# Tuning a Minibinder Against a Chloroflexota Response Regulator

The target was a response regulator transcription factor from a Chloroflexota bacterium, possibly a single domain of the full protein. Its binding site combined a helical face with a neighbouring loop, and the binder was an 89-residue helical miniprotein.

Target sequence: MNNVVKKILIAEDESTLVLTLKYNLEREGYAVVIATDGEAAVATAHETRPDLIVLDVMMPRLSGIEVCRILRKEIDVPILILSARADETEKAQGLEAGANDYVIKPFGMSQLMTRIRSLLGPSEHVPPADH

Starting binder sequence: PPTKEDIEQAKRYIEEILEVVKTKTPESQKKVINPLMLFLDPDDPEVKYILATKSNYEQIKLLSELVLERNDDAKDILGHVLNIAKMLP

Here is the predicted structure of the unmutated complex.
């Protein structure tokens, strides 16, 4: 399969969350690539050119906010930040760094999937003349 | 909707999860709770009550039963959670 499959980078260091996000995203028809620290997230985004990035703020090496700033200099794809609940400072910093949306932990998979679909737009072919 | 066979397999997965987690550290038990929570509504009063009042083991039991009740694909979800539980120390 060589087209219309959207690729999502998950930048997250907590293993059970990574495994569960990958499991669910692949079941929804997405290709998934993983980075487990901030430096790996930057490298993997450049190497694999994902269509959307899910980016945890709390990661080793570089924070997700730092990663977002770095990537935004070169990449325009949607970035969805995973943030600690009730941390308005992190939310504001992430949006200022160029993130497109955020989800506060703890979250449900259906809430996350809704935001991912919204950021990607229609996952099927959309006639280009009406956009 | 799930078949009776899917529901029975999901119940067997719950039993296996509980057998596996009873020998795990409390930290690992909390890590099993995390994927279960992804398939539940964190604002559900029943979920909040379980998280606030139950031991890790009882949380895993009750949350797994809610996952079965609230998700048409619970068999697949609980099979995934069992695989995670087996990986943890």
């Amino acid at each position: 399969m060589n087209n219309v499959v959207k690729k999502i980078l998950i930048a997250e260091d907590e293993s059970t969350l990574v495994l569960t996000l990958k499991y669910n995203l692949e079941r929804e028809g997405y290709a998934v690539v993983i980075a487990t620290d901030g430096e790996a997230a930057v490298a993997t985004a450049h190497e694999t050119r994902p269509d959307l990035i899910v980016l945890d703020v709390m990661m080793p090496r570089l924070s997700g906010i730092e990663v977002c700033r770095i990537l935004r200099k070169e990449i325009d794809v949607p970035i969805l930040i995973l943030s600690a609940r009730a941390d308005e400072t992190e939310k504001a910093q992430g949006l200022e760094a160029g993130a497109n949306d955020y989800v506060i932990k703890p979250f449900g998979m259906s809430q996350l999937m809704t935001r991912i679909r919204s950021l990607l737009g229609p996952s099927e072919h959309v006639p280009p003349a009406d956009h | 909707p799930p078949t009776k066979e899917d529901i029975e397999q999901a119940k067997r997965y719950i039993e296996e999860i509980l057998e596996v987690v009873k020998t795990k550290t409390p930290e690992s038990q909390k890590k099993v709770i995390n994927p279960l929570m992804l398939f539940l509504d964190p604002d559900d009063p029943e979920v909040k009550y379980i998280l606030a009042t139950k031991s890790n083991y009882e949380q895993i039991k009750l949350l797994s039963e809610l996952v079965l009740e609230r998700n048409d694909d619970a068999k697949d979800i609980l099979g995934h959670v069992l695989n995670i539980a087996k990986m943890l120390p």

The target's helical face presented Thr16, Leu17, Leu19, Thr20, Tyr23 and Arg27, while the loop carrying Pro106, Phe107 and Gly108 led into a helix at Met109. The binder met this surface mainly through its second and fifth helices.

All structures and outcomes here were computed, with no affinity measurements behind them. Each round applied swaps to the baseline, the best binder so far, and only a variant that beat it was carried forward.

## The two contact helices and their scaffold

Round 1 tried Lys75Arg/His80Phe in the binder's fifth helix. Lys75 had no lasting target contact, whereas His80 lay against target Leu19, Thr20 and Tyr23 and hydrogen-bonded to Thr20. The variant was a far poorer predicted binder and could not be placed reliably on the target. Phenylalanine cannot supply that hydrogen bond, a plausible cause, although the swaps were not tested separately.

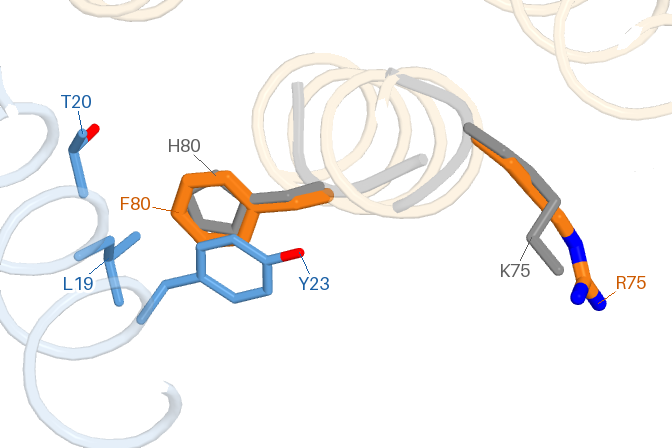
His80Phe and Lys75Arg are shown with target Leu19, Thr20 and Tyr23, with old side chains in gray, new ones in orange and target residues in blue. Here and below, any dashes link polar atoms that lie close in one sampled model; the text counts only contacts that most of the models share.

Round 2 introduced Lys31Ser/Leu38Ser/Pro42Met. Lys31 grazed target Glu14 and Thr16, and Pro42 rested on target Pro106 and Phe107. Leu38, in the second helix, nestled among target Leu17, Thr20, Phe107 and Met109, with a backbone-to-backbone hydrogen bond to Met109. Predicted affinity was far lower, and no dependable pose emerged. Small, polar serine probably left the largely hydrophobic patch around binder position 38 unfilled, though the other swaps may have contributed.

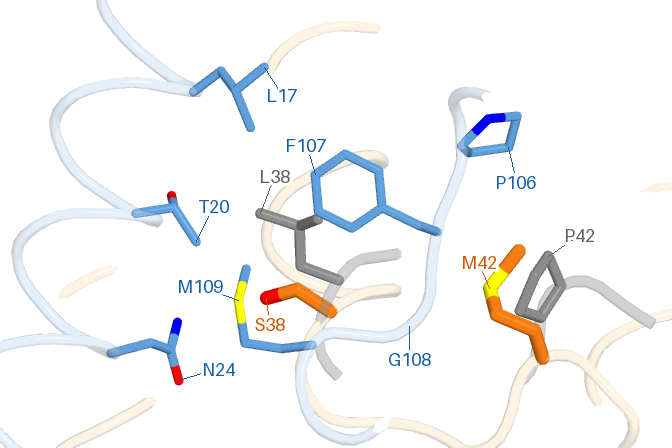
Leu38Ser and Pro42Met appear with target residues including Leu17, Thr20, Pro106, Phe107 and Met109.

In round 3, Tyr13Asn/Ala52Glu changed the first and third helices, at positions without persistent target contact. The variant was superior by the score and became the baseline. Neither new residue engaged the target, so the contacts did not explain the gain.

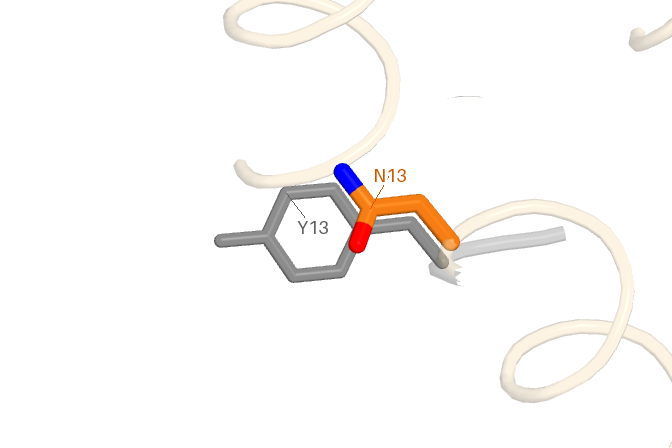
Tyr13Asn is shown, with no target residue near enough to draw.

## The binder's loops and the target's Pro106–Met109 stretch

Round 4 made Pro42Val/Leu88Ile, both in binder loops. Pro42 leaned on target Pro106 and Phe107, while Leu88 had no regular partner. This pair was expected to hurt. Val42 kept target Pro106 but lost Phe107, and Ile88 only brushed target Thr16. Proline's rigid ring may have shaped the binder loop to meet the aromatic side chain.

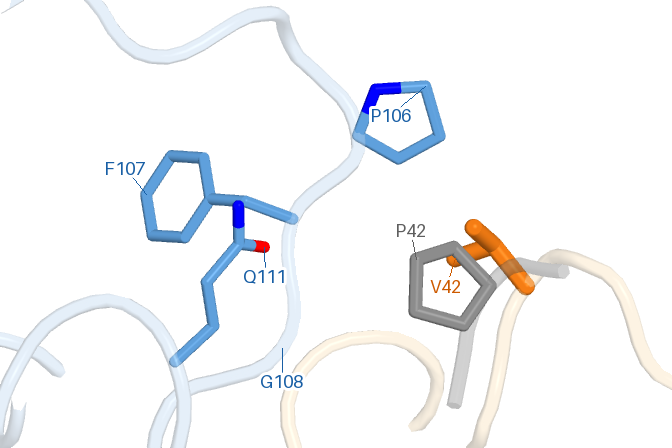
Pro42Val is drawn beside target Pro106, Phe107, Gly108 and Gln111.

Round 5 combined Pro42Val/Asp76Glu, changing the same proline and a fifth-helix aspartate that made a backbone hydrogen bond to target Tyr23 and a salt bridge to target Arg27. Predicted affinity was lower. Val42 again missed target Phe107, and Glu76 kept the hydrogen bond but lay against Arg27 without the salt bridge. Either loss could have mattered.

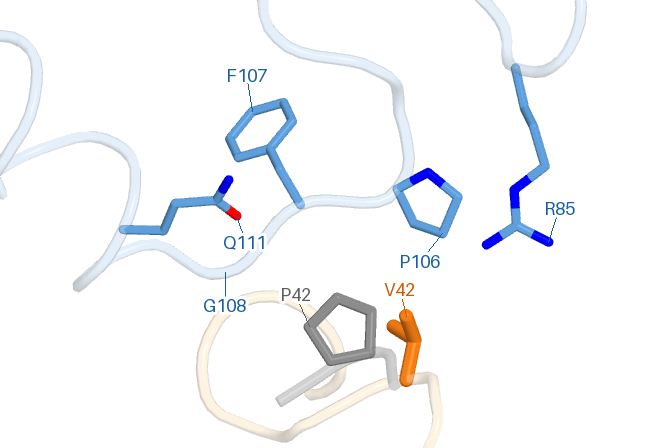
Pro42Val appears with target Arg85, Pro106, Phe107, Gly108 and Gln111.

Asp41Asn/Leu88Met, in round 6, altered loop residues that had no consistent hold on the target. The result was inferior by the score. Met88 reached target Thr16 and Asn41 remained unengaged, so the contacts offered no reason for the decline. An added contact did not guarantee a better design.

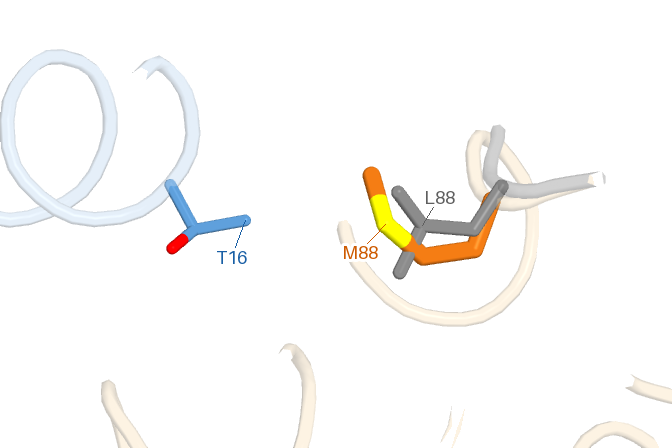
Leu88Met is shown next to target Thr16.

Round 7 tested Leu38Ala/Asp76Glu. Leu38 filled the space among target Leu17, Thr20, Phe107 and Met109, and Asp76 engaged target Tyr23 and Arg27. Predicted affinity was much lower, with no trustworthy binding arrangement. Because Asp76Glu had left the pose intact in round 5, the loss of leucine's hydrophobic bulk was the likelier cause.

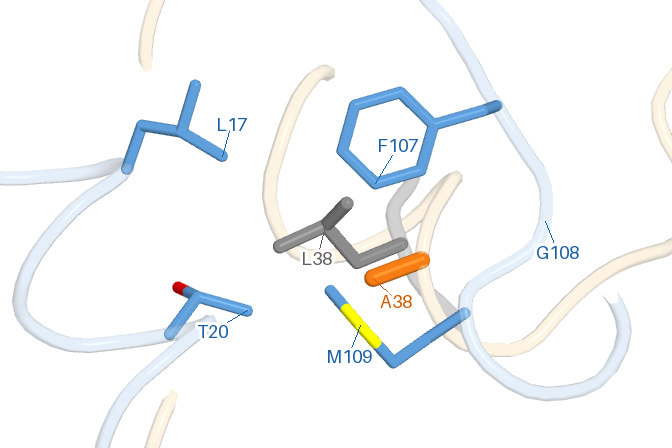
Leu38Ala is drawn among target Leu17, Thr20, Phe107, Gly108 and Met109.

## The second helix and its surroundings

Round 8 brought Glu15Lys/Met37Arg/Ile84Val. Glu15 was unengaged, Met37 skimmed target Phe107, and Ile84 lightly met target Thr16 and Thr20. Predicted affinity was essentially unchanged, so the baseline stayed. Arg37 settled against target Pro106, and binder Val84 and Leu88 against target Thr16, without a net benefit.

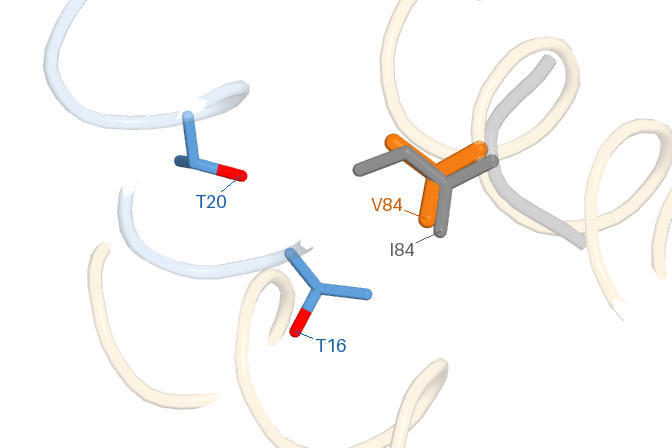
Ile84Val appears beside target Thr16 and Thr20.

Round 9 made Met37Arg/Phe39Tyr in the second helix. Met37 had its faint contact with target Phe107, and Phe39 lay across target Thr20 and Met109. The variant was a far better predicted binder and became the baseline.

Tyr39 preserved the ring's contacts and also reached target Asn24, forming a hydrogen bond. Arg37 only grazed target Pro106 and Phe107, while binder Leu38 lost contact with target Leu17. Tyrosine adds a hydroxyl to the same aromatic ring, well suited to an asparagine amide at the edge of a nonpolar patch. That was the likeliest explanation, since Met37Arg had also featured in the neutral round 8, but neither swap was tested alone.

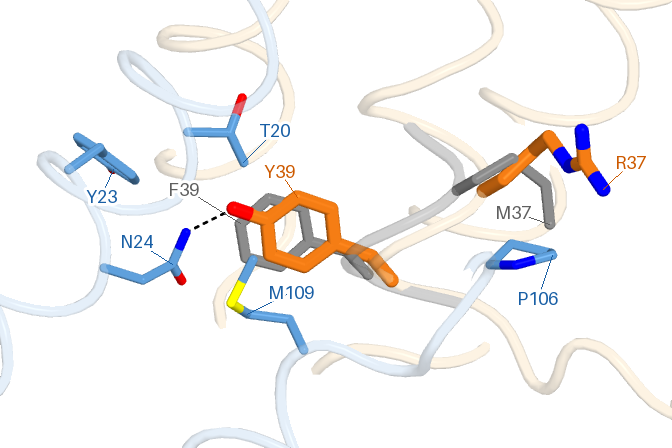
Phe39Tyr and Met37Arg are shown with target Thr20, Tyr23, Asn24, Pro106 and Met109.

In round 10 came Leu38Val/Leu40Pro/Leu88Ile. Leu38 sat against target Thr20, Phe107 and Met109, while Leu40 and Leu88 just reached target Gly108 and Thr16, respectively. The combination was expected to hurt badly, and its pose was uncertain. Valine's shorter reach could have been responsible, as could proline constraining the backbone just past the helix.

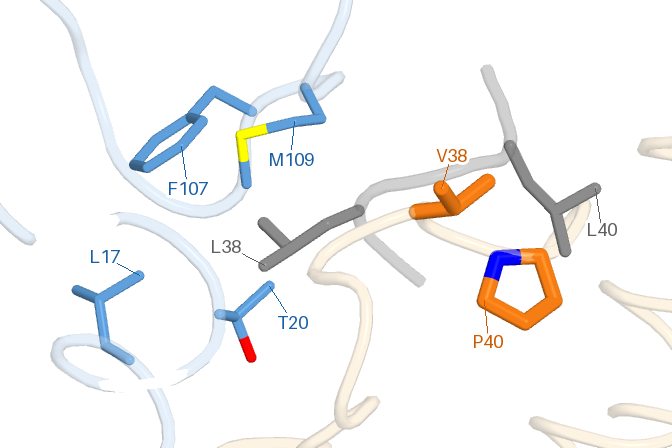
Leu38Val and Leu40Pro appear with target Leu17, Thr20, Phe107 and Met109.

Round 11 tried Lys31Ala/Leu38Arg, replacing a lysine that brushed target Thr16 and the leucine lodged by target Thr20, Phe107 and Met109. The variant was far inferior by the score and gave no convincing complex. Arginine's long, charged side chain probably fitted poorly into that mostly nonpolar space.

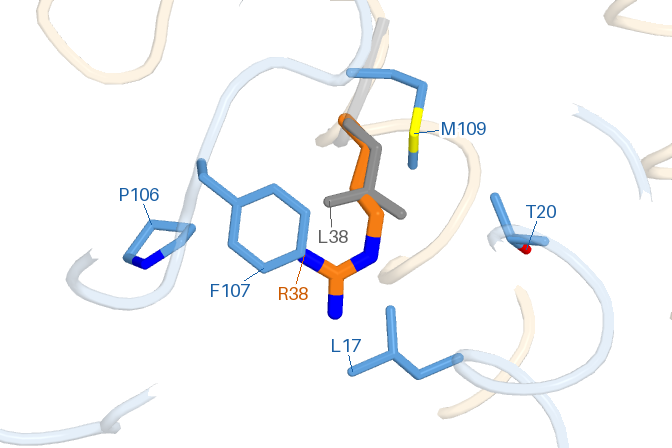
Leu38Arg is drawn with target Leu17, Thr20, Pro106, Phe107 and Met109.

Round 12 replaced prolines through Pro1Ser/Pro35Val/Pro45Lys. Only Pro35 met the target, lightly, at Thr16 and Thr20. Predicted affinity was higher, and all three swaps entered the baseline. Val35 kept the same light contacts, and Ser1 and Lys45 stayed unengaged. Elsewhere, target Leu19 now met binder Ile84 instead of His80, and binder Leu88 settled onto target Thr16. Removing prolines from helices may have let the fold adjust, but no single swap could be credited.

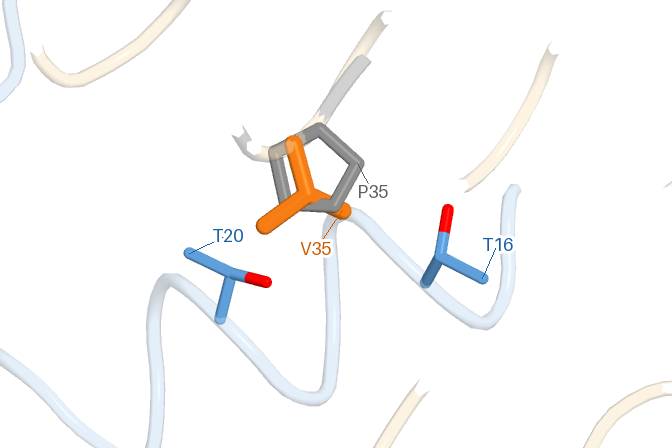
Pro35Val is shown near target Thr16 and Thr20.

## The fifth helix and the surface around target Thr20

Round 13 made the charge-preserving swaps Lys31Arg/Asp76Glu. Lys31 now rested on target Thr16, and Asp76 still engaged target Tyr23 and Arg27. The variant was about level by the score and was not kept. Arg31 added a salt bridge to target Glu14 and a hydrogen bond to target Ser15, while Glu76 gave up the salt bridge to Arg27. Gain and loss may have cancelled.

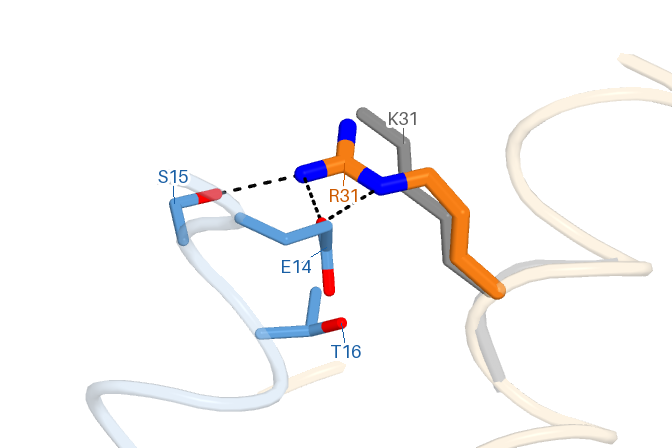
Lys31Arg appears beside target Glu14, Ser15 and Thr16.

Round 14 combined Leu38Ile/His80Phe/Ile84Val. Leu38 touched target Thr20, Phe107 and Met109; His80 hydrogen-bonded to target Thr20 and lay against Tyr23; Ile84 covered target Thr16 and Leu19. This was a much poorer predicted binder. Ile38 lost Phe107, Phe80 gained Leu19 but lost the hydrogen bond, and Val84 merely skimmed Thr16. Modest changes in shape and polarity seemed to have added up across both helices.

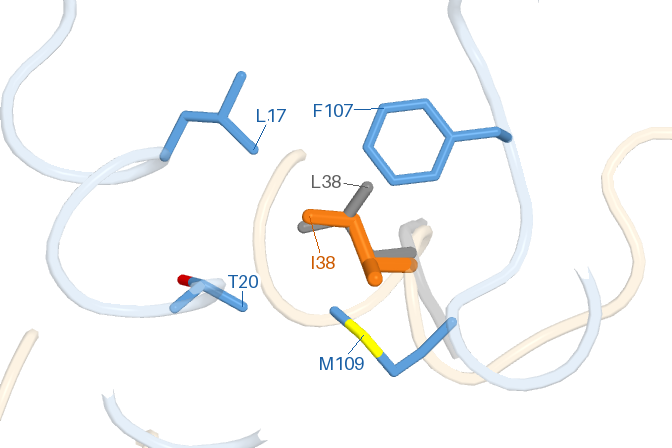
Leu38Ile is drawn among target Leu17, Thr20, Phe107 and Met109.

Tyr39Arg/His80Trp, in round 15, replaced the rings that hydrogen-bonded to target Asn24 and Thr20, respectively. Predicted affinity was far lower, and the binder's placement was unresolved. Both new side chains can donate hydrogen bonds, but flexible arginine and bulky tryptophan probably could not reproduce the earlier geometry.

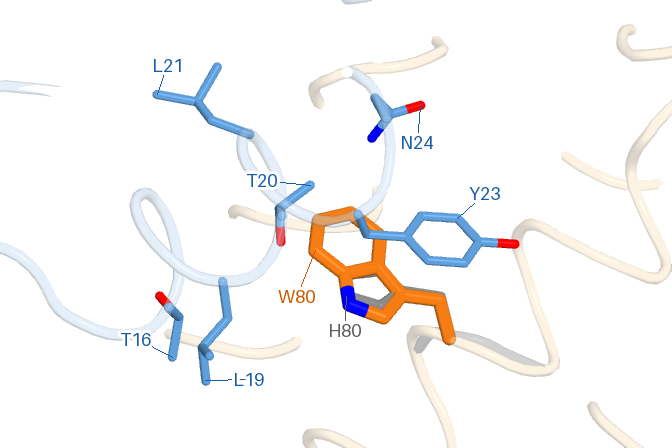
His80Trp, overlaid on the baseline's pose, is shown with target residues including Leu19, Thr20 and Tyr23.

Round 16 introduced Leu38Glu/Ile77Val. Leu38 held its place against target Thr20, Phe107 and Met109, and Ile77 grazed target Tyr23 and Arg27. The pair was expected to hurt. Val77 kept those faint contacts. Glu38 retained the backbone bond to Met109, lay against target Pro106 and Phe107, and hydrogen-bonded to the backbone of target Phe107 and Gly108. However, its packing against Thr20 and Met109 disappeared, and binder Pro42 lost target Pro106. The new polar bonds apparently repaid only part of the lost packing.

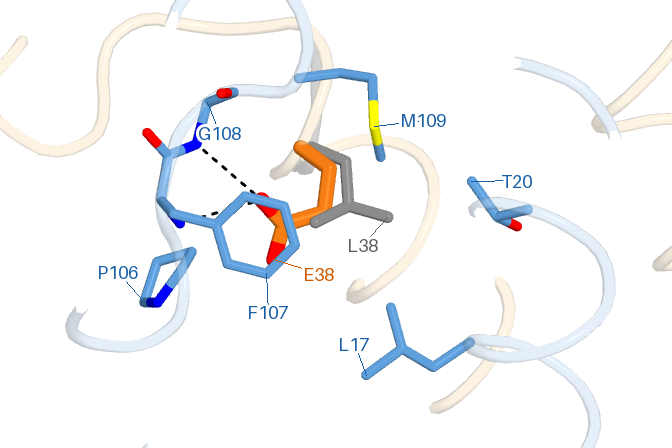
Leu38Glu appears with target Leu17, Thr20 and the stretch from Pro106 to Met109.

Round 17 placed Glu15Lys/Gly79Lys in the first and fifth helices, where neither original residue had a stable target partner. Predicted affinity hardly moved, and the baseline stood. Neither lysine engaged the target, so the added positive charge seemed to matter little.

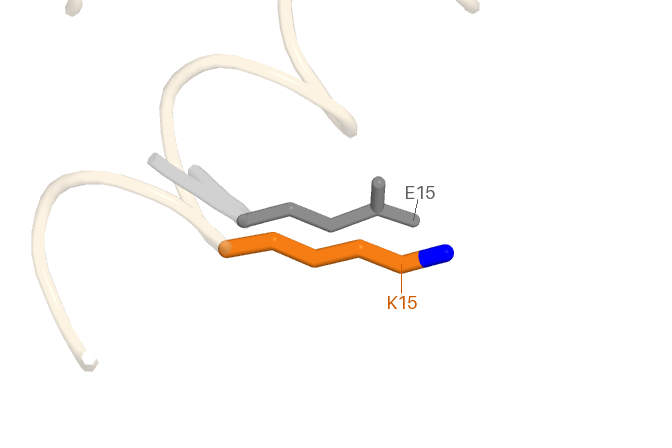
Glu15Lys is shown, with no target residue within drawing range.

Round 18 tested Tyr39Leu/His80Thr. Tyr39 contacted target Thr20, Asn24 and Met109, and His80 contacted target Thr20 and Tyr23. By the score, the variant was far inferior, and no reliable pose was found. The smaller side chains probably sacrificed both ring packing and well-placed hydrogen bonds, though their separate effects remained unknown.

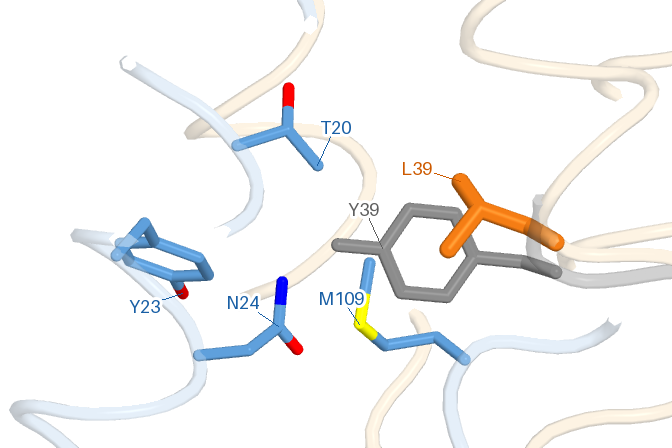
Tyr39Leu, overlaid on the baseline's pose, is drawn with target Thr20, Tyr23, Asn24 and Met109.

## The whole interface

The best design was the baseline from round 12, a far better predicted binder than the start, with a confidently modelled interface. It carried Pro1Ser/Tyr13Asn/Pro35Val/Met37Arg/Phe39Tyr/Pro45Lys/Ala52Glu.

Final binder sequence: SPTKEDIEQAKRNIEEILEVVKTKTPESQKKVINVLRLYLDPDDKEVKYILETKSNYEQIKLLSELVLERNDDAKDILGHVLNIAKMLP

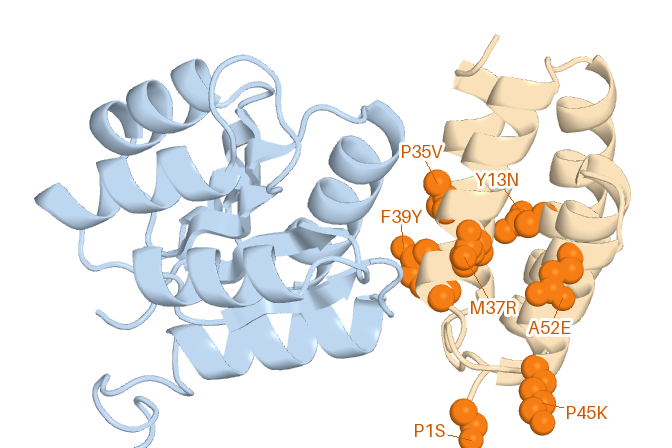
The final complex is shown with the target in pale blue, the binder in pale orange and side chains that differ from the start as orange spheres.

The predictions favored a binder that surrounded target Thr20 with Leu38, Tyr39 and His80. Leucine supplied hydrophobic bulk against target Phe107 and Met109, with a backbone hydrogen bond to the latter. Tyrosine and histidine combined ring packing with hydrogen bonds to target Asn24 and Thr20, respectively. Around this core, the favored binder kept Pro42 against target Pro106, acidic Asp73 and Asp76 paired with target Arg27, and nonpolar Ile84, Met87 and Leu88 over the target's Thr16–Leu19 patch.

The predictions argued against shrinking, reshaping or charging binder Leu38, replacing His80 or Pro42, and removing the aromatic ring at position 39. Every such variant fared worse, although each also carried other swaps. What this target appeared to reward was a new hydrogen bond that left the core packing largely in place.